Scientist: The target is glutathione peroxidase from Agaricales: MFPRALYSRLPLHRPRPSSSSFVLSASFFASLFHIQPAASMSVKELVDSAIAENKIAIFSKSWCPYSKKAKALFAEEFPQVQTTIFELDERDDGSAIQEYLLKVSGQRTVPNIFVNGQHVGGSDDVRASFNQGKLAQLVNA

The starting binder is a nanobody, with both chains numbered sequentially: QVQLQESGGGLVQAGGSLRLSCAASGNTLGAWINGWYRQAPGKEREFVAAILVSGSTRYADSVKGRFTISRDNAKNTVYLQMNSLKPEDTAVYYCASGRPLYWGQGTQVTVSS

Backbone model:
């Protein structure tokens, strides 16, 4: 009996598939004629899995000061809980992920933070939720 | 556990209004009910509106200025006020607590002209 569930680990540290599969973007136009890349999840699958399978998921850009503030808050206040970070500027699919996040959450900007599946929002939102005691409730739920 | 129940859907003429409700049972309604989504026949489910843990709100571009999400923590209920409805708003509307941890059963909204 094999579950066909998505895996908890996402290929965030491997922005390209290990194989040299490079099919792809012919599909961005109406690619009914081209094979799909064999080694990639759809952006939808990747983002939905990231949010569902990680207690703390932060969509980030490595240079962004607000992303750094959000990461620091979780490291300082919830050090025993793993924070999973997706650096969109370090991924080939980063822009597509950001567009999908806009579509499903209403937020384009980074940091874009999810805790226990719930949309916390950006840097100011996570600080507000923390100060209200609601962030800890979400993390510990 | 959180259980979600949508209500308030129905048939309405274009330009009309409906108010959807999502009632949750459980101890964390205000922190857990995050938004509304909709799905038209043959299409993927799409985001409509969200209310964040902090109380801030977000809207899809297609509904900005027409729809308003709000939360009543005393009633464990999240609302979607839908004004100036258009035929393209026709869909099954779902509330969600977490993405996509808990979904309601959905409520049909049909906008006729």
């Amino acid at each position: 009996m094999f579950p066909r569930a998505l895996y908890s680990r996402l290929p965030l540290h491997r922005p390209r598939p290990s194989s040299s599969s490079f099919v792809l973007s012919a599909s961005f136009f109406a690619s009914l004629f081209h094979i799909q890349p064999a080694a990639s999840m759809s952006v939808k699958e990747l983002v939905d899995s990231a949010i569902a399978e990680n207690k703390i998921a932060i969509f980030s850009k490595s240079w962004c000061p607000y992303s750094k503030k959000a990461k620091a808050l979780f490291a300082e206040e919830f050090p025993q809980v793993q924070t999973t970070i997706f650096e969109l500027d370090e991924r080939d699919d980063g822009s597509a992920i950001q567009e999908y996040l806009l579509k499903v959450s209403g937020q384009r900007t980074v940091p874009n933070i999810f805790v226990n599946g719930q949309h916390v929002g950006g840097s100011d939102d996570v600080r507000a939720s923390f100060n209200q005691g609601k962030l800890a409730q979400l993390v510990n739920a | 556990q959180v259980q979600l129940q949508e209500s308030g859907g129905g048939l309405v003429q274009a330009g009309g209004s409906l108010r959807l409700s999502c009632a949750a049972s459980g101890n964390t309604l205000g922190a857990w009910i995050n938004g509304w989504y909709r799905q038209a026949p043959g299409k993927e489910r799409e985001f409509v509106a969200a209310i964040l843990v902090s109380g801030s709100t977000r809207y899809a571009d297609s509904v900005k200025g027409r729809f308003t999400i709000s939360r009543d923590n005393a009633k464990n209920t999240v609302y979607l006020q839908m004004n100036s409805l258009k035929p393209e708003d026709t869909a099954v509307y779902y509330c969600a607590s977490g993405r996509p941890l808990y979904w309601g059963q959905g409520t049909q909204v049909t906008v006729s002209s």

Colleague: Every structure and outcome here is a computed view of the interface, not a laboratory measurement.

Scientist: How would predicted binding shift with L52→K/S54→R in the binder's CDR2? L52 rests against target H119, and S54 hydrogen-bonds to target D125.

Colleague: It is expected to weaken greatly. The variant has no reliable pose, so its contacts are unknown. Long, positive side chains may fit poorly here, but neither replacement can be blamed alone.

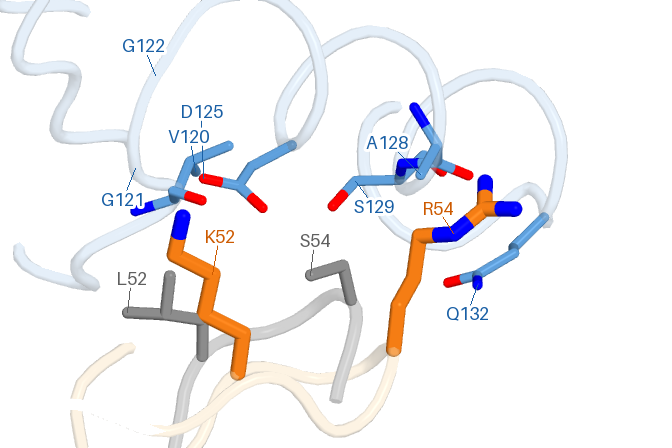
L52→K/S54→R laid onto the earlier pose, with old side chains gray, new ones orange and target residues, including V120, D125 and S129, blue. Here and below, any dashes link polar atoms that lie close in one sampled model; only those that persist from model to model count as bonds in the text.

Scientist: Is N34→S/G98→R expected to favor or disfavor binding? N34 in CDR1 grazes target Q118 and H119, while the backbone of G98 in CDR3 hydrogen-bonds to Q118.

Colleague: It strongly disfavors predicted binding, and again no dependable pose emerges. Arginine may crowd a spot where glycine fits, though shortening residue 34 could also matter.

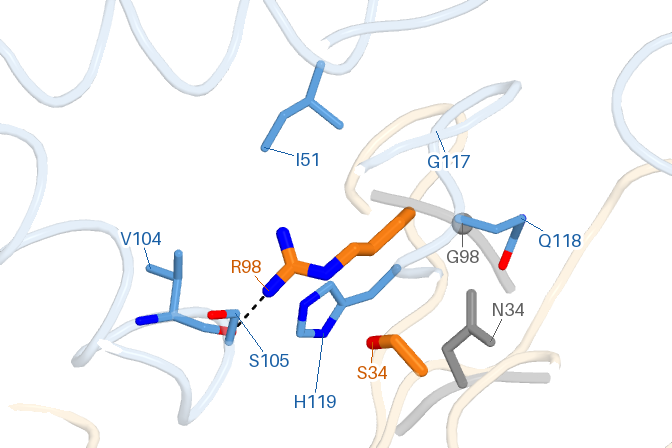
N34→S/G98→R with target V104, G117, Q118 and H119.

Scientist: A50 in CDR2 lightly touches target S105. Would A50→S raise or lower predicted binding?

Colleague: It is expected to raise it, so this becomes the working design. Serine still only brushes S105, and the contacts do not explain the gain.

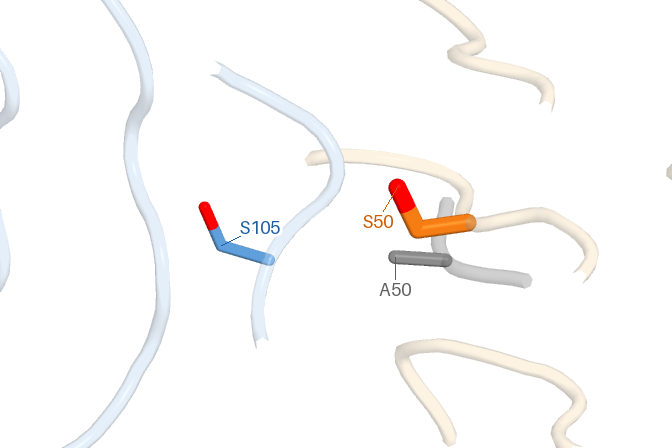
A50→S beside target S105.

Scientist: In this design, the backbone of binder S54 hydrogen-bonds to target S129 and Q132. Does S54→N weaken or strengthen computed binding?

Colleague: Neither; modelled binding is about steady, and serine stays. Asparagine keeps those bonds, lies against the target helix at D125, A128 and S129, and hydrogen-bonds to D125. Binder S56 loses its own bond to D125, so the changes may cancel.

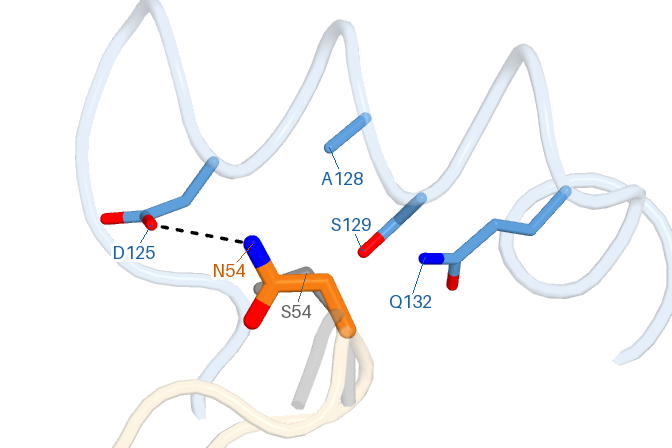
S54→N with target D125, A128, S129 and Q132.

Scientist: Could N34→I give a tighter modelled hold? The binder's asparagine just reaches target H119.

Colleague: No, a looser hold is predicted. Isoleucine skims target V104 instead, and binder S56 loses its bond to target D125, despite gains elsewhere. A branched, nonpolar side chain may be unsuitable beside the polar backbone of the target's H119 strand.

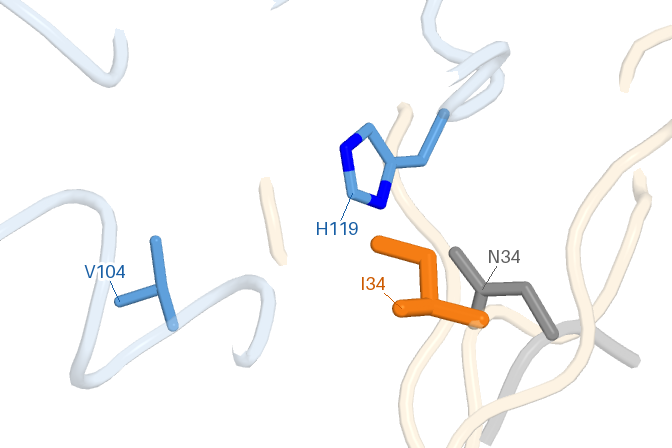
N34→I with target V104 and H119.

Scientist: How would predicted binding shift if that same asparagine took the replacement N34→Q?

Colleague: It is expected to strengthen, and Q34 joins the working design. Glutamine fits against target Q118 and H119 and hydrogen-bonds to the H119 backbone. Its extra methylene probably brings the amide within reach of the strand.

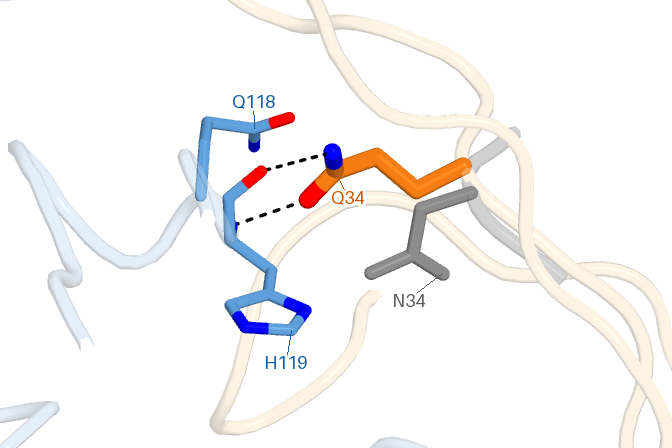
N34→Q with target Q118 and H119.

Scientist: Is G30→L/Q34→T expected to favor binding or disfavor it? It replaces that glutamine along with G30 in CDR1, which grazes target Q118, L138 and A141.

Colleague: It heavily disfavors computed binding. Leucine only brushes A141, threonine only brushes Q118, and binder R99 loses its packing against target I51 and V104. Losing glutamine's bond to the strand is a plausible cause, although leucine may contribute.

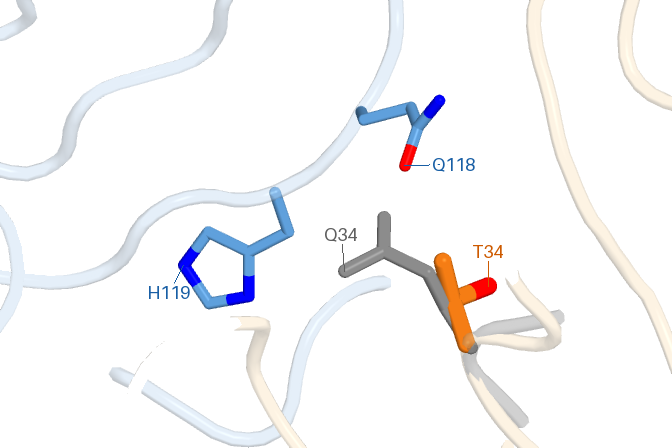
Q34→T with target Q118 and H119.

Scientist: Would G30→S/R58→N raise or lower modelled binding? G30 has only those faint contacts, while R58 in CDR2 lies against target G106, hydrogen-bonds to Q107 and forms a salt bridge with D125.

Colleague: It sharply lowers predicted binding, leaving no trustworthy pose. Short, neutral asparagine cannot make that salt bridge, which may explain the drop, but its effect cannot be separated from that of G30→S.

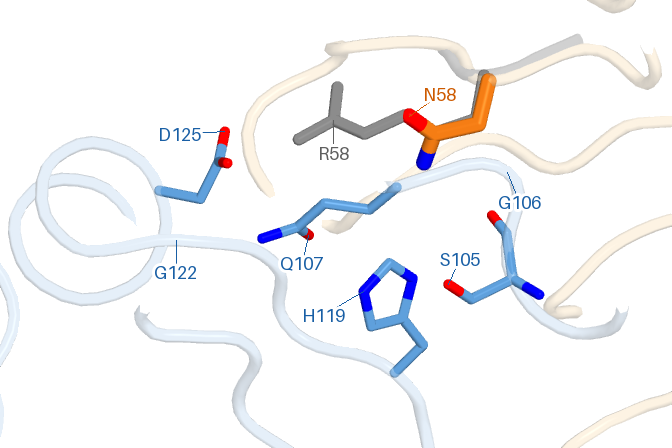
R58→N with target G106, Q107 and D125.

Scientist: Binder L52 sits against target H119. Does L52→T weaken or strengthen computed binding?

Colleague: It weakens it in the prediction. Threonine contacts target V120 instead, and binder S54 loses its bond and packing with target D125. New hydrogen bonds elsewhere apparently do not compensate, suggesting that leucine's larger nonpolar surface suits this spot.

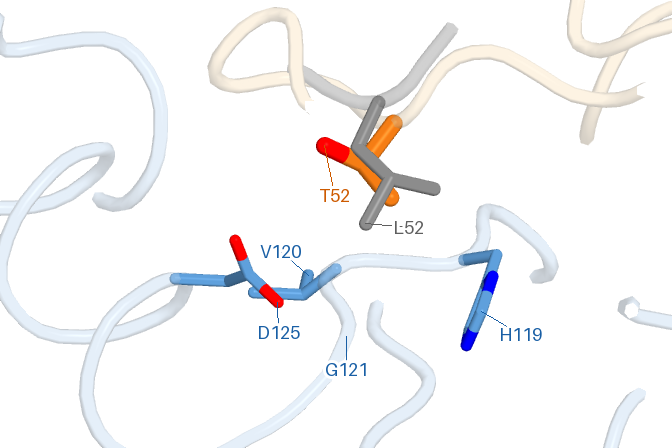
L52→T with target H119, V120, G121 and D125.

Scientist: Could R99→F/P100→I in CDR3 tighten the modelled hold? On the target, R99 makes a salt bridge with D48, touches I51 and V104, hydrogen-bonds to Y100 and pairs backbones with G117. Binder P100 rests on target A52.

Colleague: Yes, a tighter hold is predicted, and both replacements carry forward. Phenylalanine keeps the backbone bond and nestles among target I51, V104, S105, F114 and H119, while isoleucine grazes target D48 and Y100. Filling this largely hydrophobic patch may outweigh the lost salt bridge, though the gain belongs to the pair. Binder V53 also gains a backbone bond with target H119.

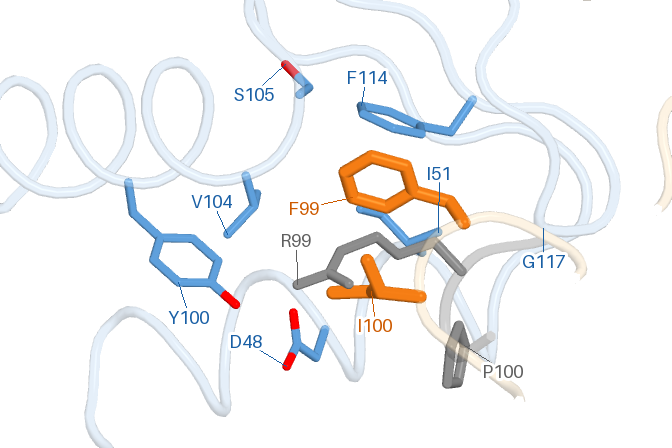
R99→F/P100→I with target D48, I51, Y100, V104 and F114.

Scientist: How would predicted binding shift with F99→M, replacing the ring in that patch?

Colleague: It is expected to weaken. Methionine retains most contacts but misses target I51, and binder R58 loses its hydrogen bond to target Q107. A broad, rigid ring probably fills the patch better than a flexible chain.

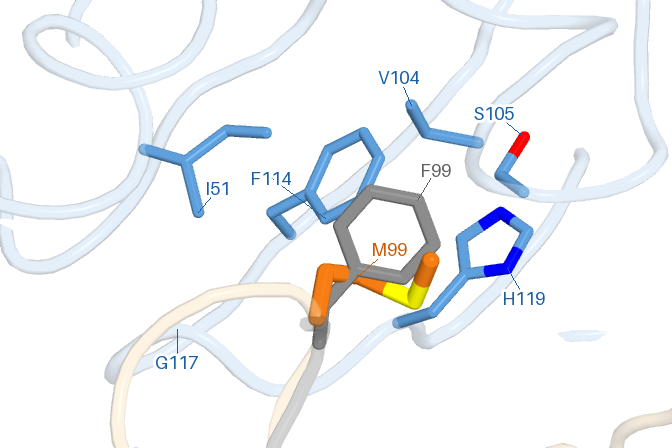
F99→M with target I51, V104, F114 and H119.

Scientist: A31 in CDR1 makes glancing contact with target Q118. Is A31→K expected to favor or disfavor binding?

Colleague: It favors modelled binding, and K31 enters the working design. Lysine hydrogen-bonds to both the side chain and backbone of N116, in a target loop. That reach seems to outweigh the lost contacts of binder F47 with target V104 and binder S56 with target D125.

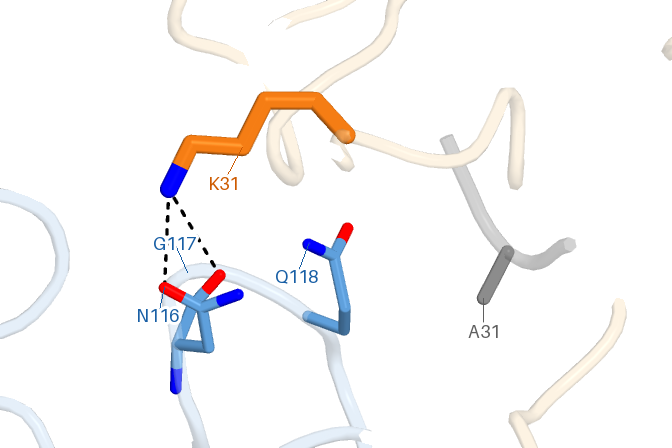
A31→K with target N116, G117 and Q118, the old binder laid onto the new pose.

Scientist: Binder L52 now lies against target H119 and D125. Would L52→N raise or lower predicted binding?

Colleague: It is expected to lower it, even though asparagine hydrogen-bonds to target D125 and the V120 backbone. CDR1 contacts also shift: I33 gains some, while K31, W32 and Q34 lose some. As with threonine, polar bonds seem a poor trade for leucine's packing, perhaps because polar groups must first shed water.

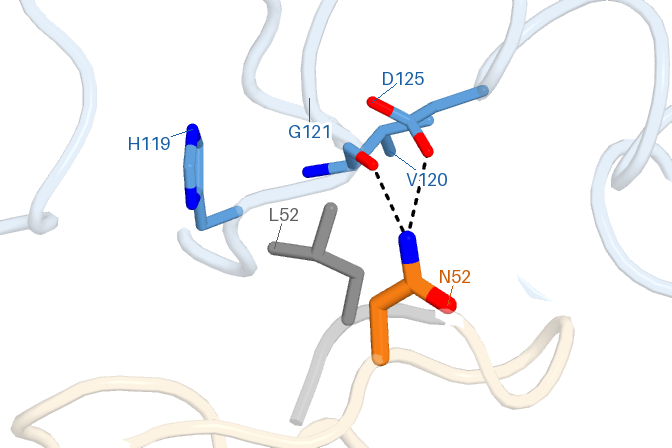
L52→N with target H119, V120, G121 and D125.

Scientist: Is V53→L/S54→Y in CDR2 expected to weaken or strengthen binding? V53 pairs backbones with target H119 and touches V120, K134 and L138, while the S54 backbone bonds to target S129 and Q132.

Colleague: Computed binding weakens. Leucine keeps only K134, tyrosine rests on target A128 without serine's bonds, and binder F99 loses its backbone bond to target G117. Added bulk from either replacement may push the binder away from the strand.

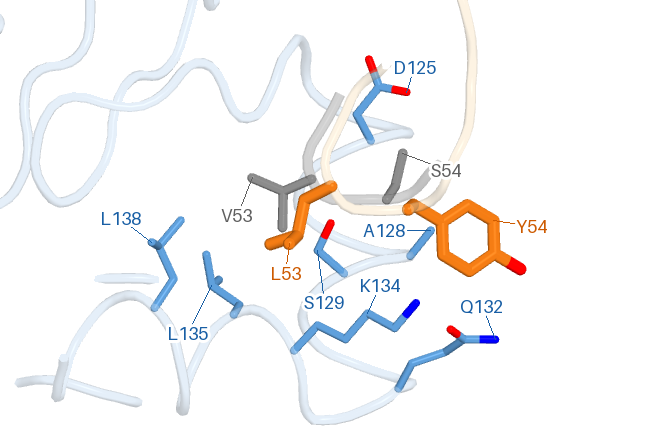
V53→L/S54→Y with target A128, S129, Q132, K134 and L138.

Scientist: The backbone of binder G30 now hydrogen-bonds to target Q118. Could G30→A give a tighter modelled hold?

Colleague: No, the predicted hold stays similar, so glycine remains. Alanine makes no lasting contact, and the bonds from binder K31 to the target N116 backbone and from binder W32 to Q118 disappear. W32 gains packing against target L138, which may compensate.

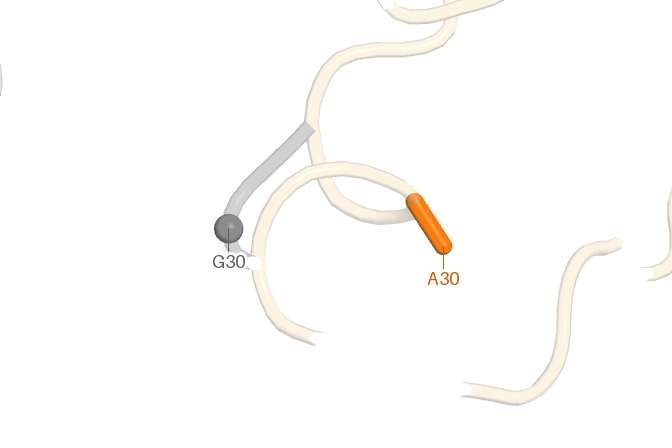
G30→A, the old binder laid onto the new pose, with no target residue close enough to draw.

Scientist: Which design comes out best overall?

Colleague: The one carrying A31→K/N34→Q/A50→S/R99→F/P100→I, which has a confidently modelled interface and far better predicted binding than the start: QVQLQESGGGLVQAGGSLRLSCAASGNTLGKWIQGWYRQAPGKEREFVASILVSGSTRYADSVKGRFTISRDNAKNTVYLQMNSLKPEDTAVYYCASGFILYWGQGTQVTVSS

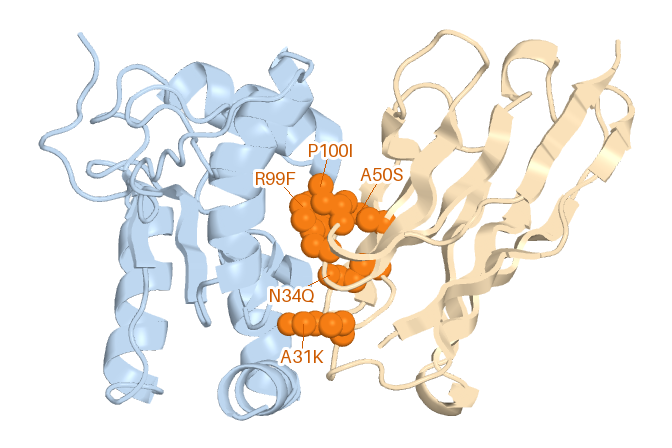
The final complex, with the target pale blue, the binder pale orange and side chains that differ from the start as orange spheres.

Scientist: What does this target want from a binder?

Colleague: The predictions favor hydrogen bonds along target N116 to H119, with hydrophobic packing alongside. Binder K31 and Q34 supply polar side chains long enough to reach that stretch, while G30, W32, V53 and F99 bond through their backbones. For packing, the predictions favor an aromatic ring at binder position 99, accompanied here by I100, plus leucine at 52 and compact valine at 53. Serine is preferred to alanine at 50, for unclear reasons. Binder R58 and framework E44 form salt bridges with target D125 and K103, respectively, and framework Y37 and F47 cover target V104 to G106.

The predictions disfavor polar replacements at binder position 52, short or branched residues at 34, and methionine at 99. Added bulk at 53 and 54, arginine at 98 and the loss of R58 also look unfavorable, though that evidence comes only from paired replacements.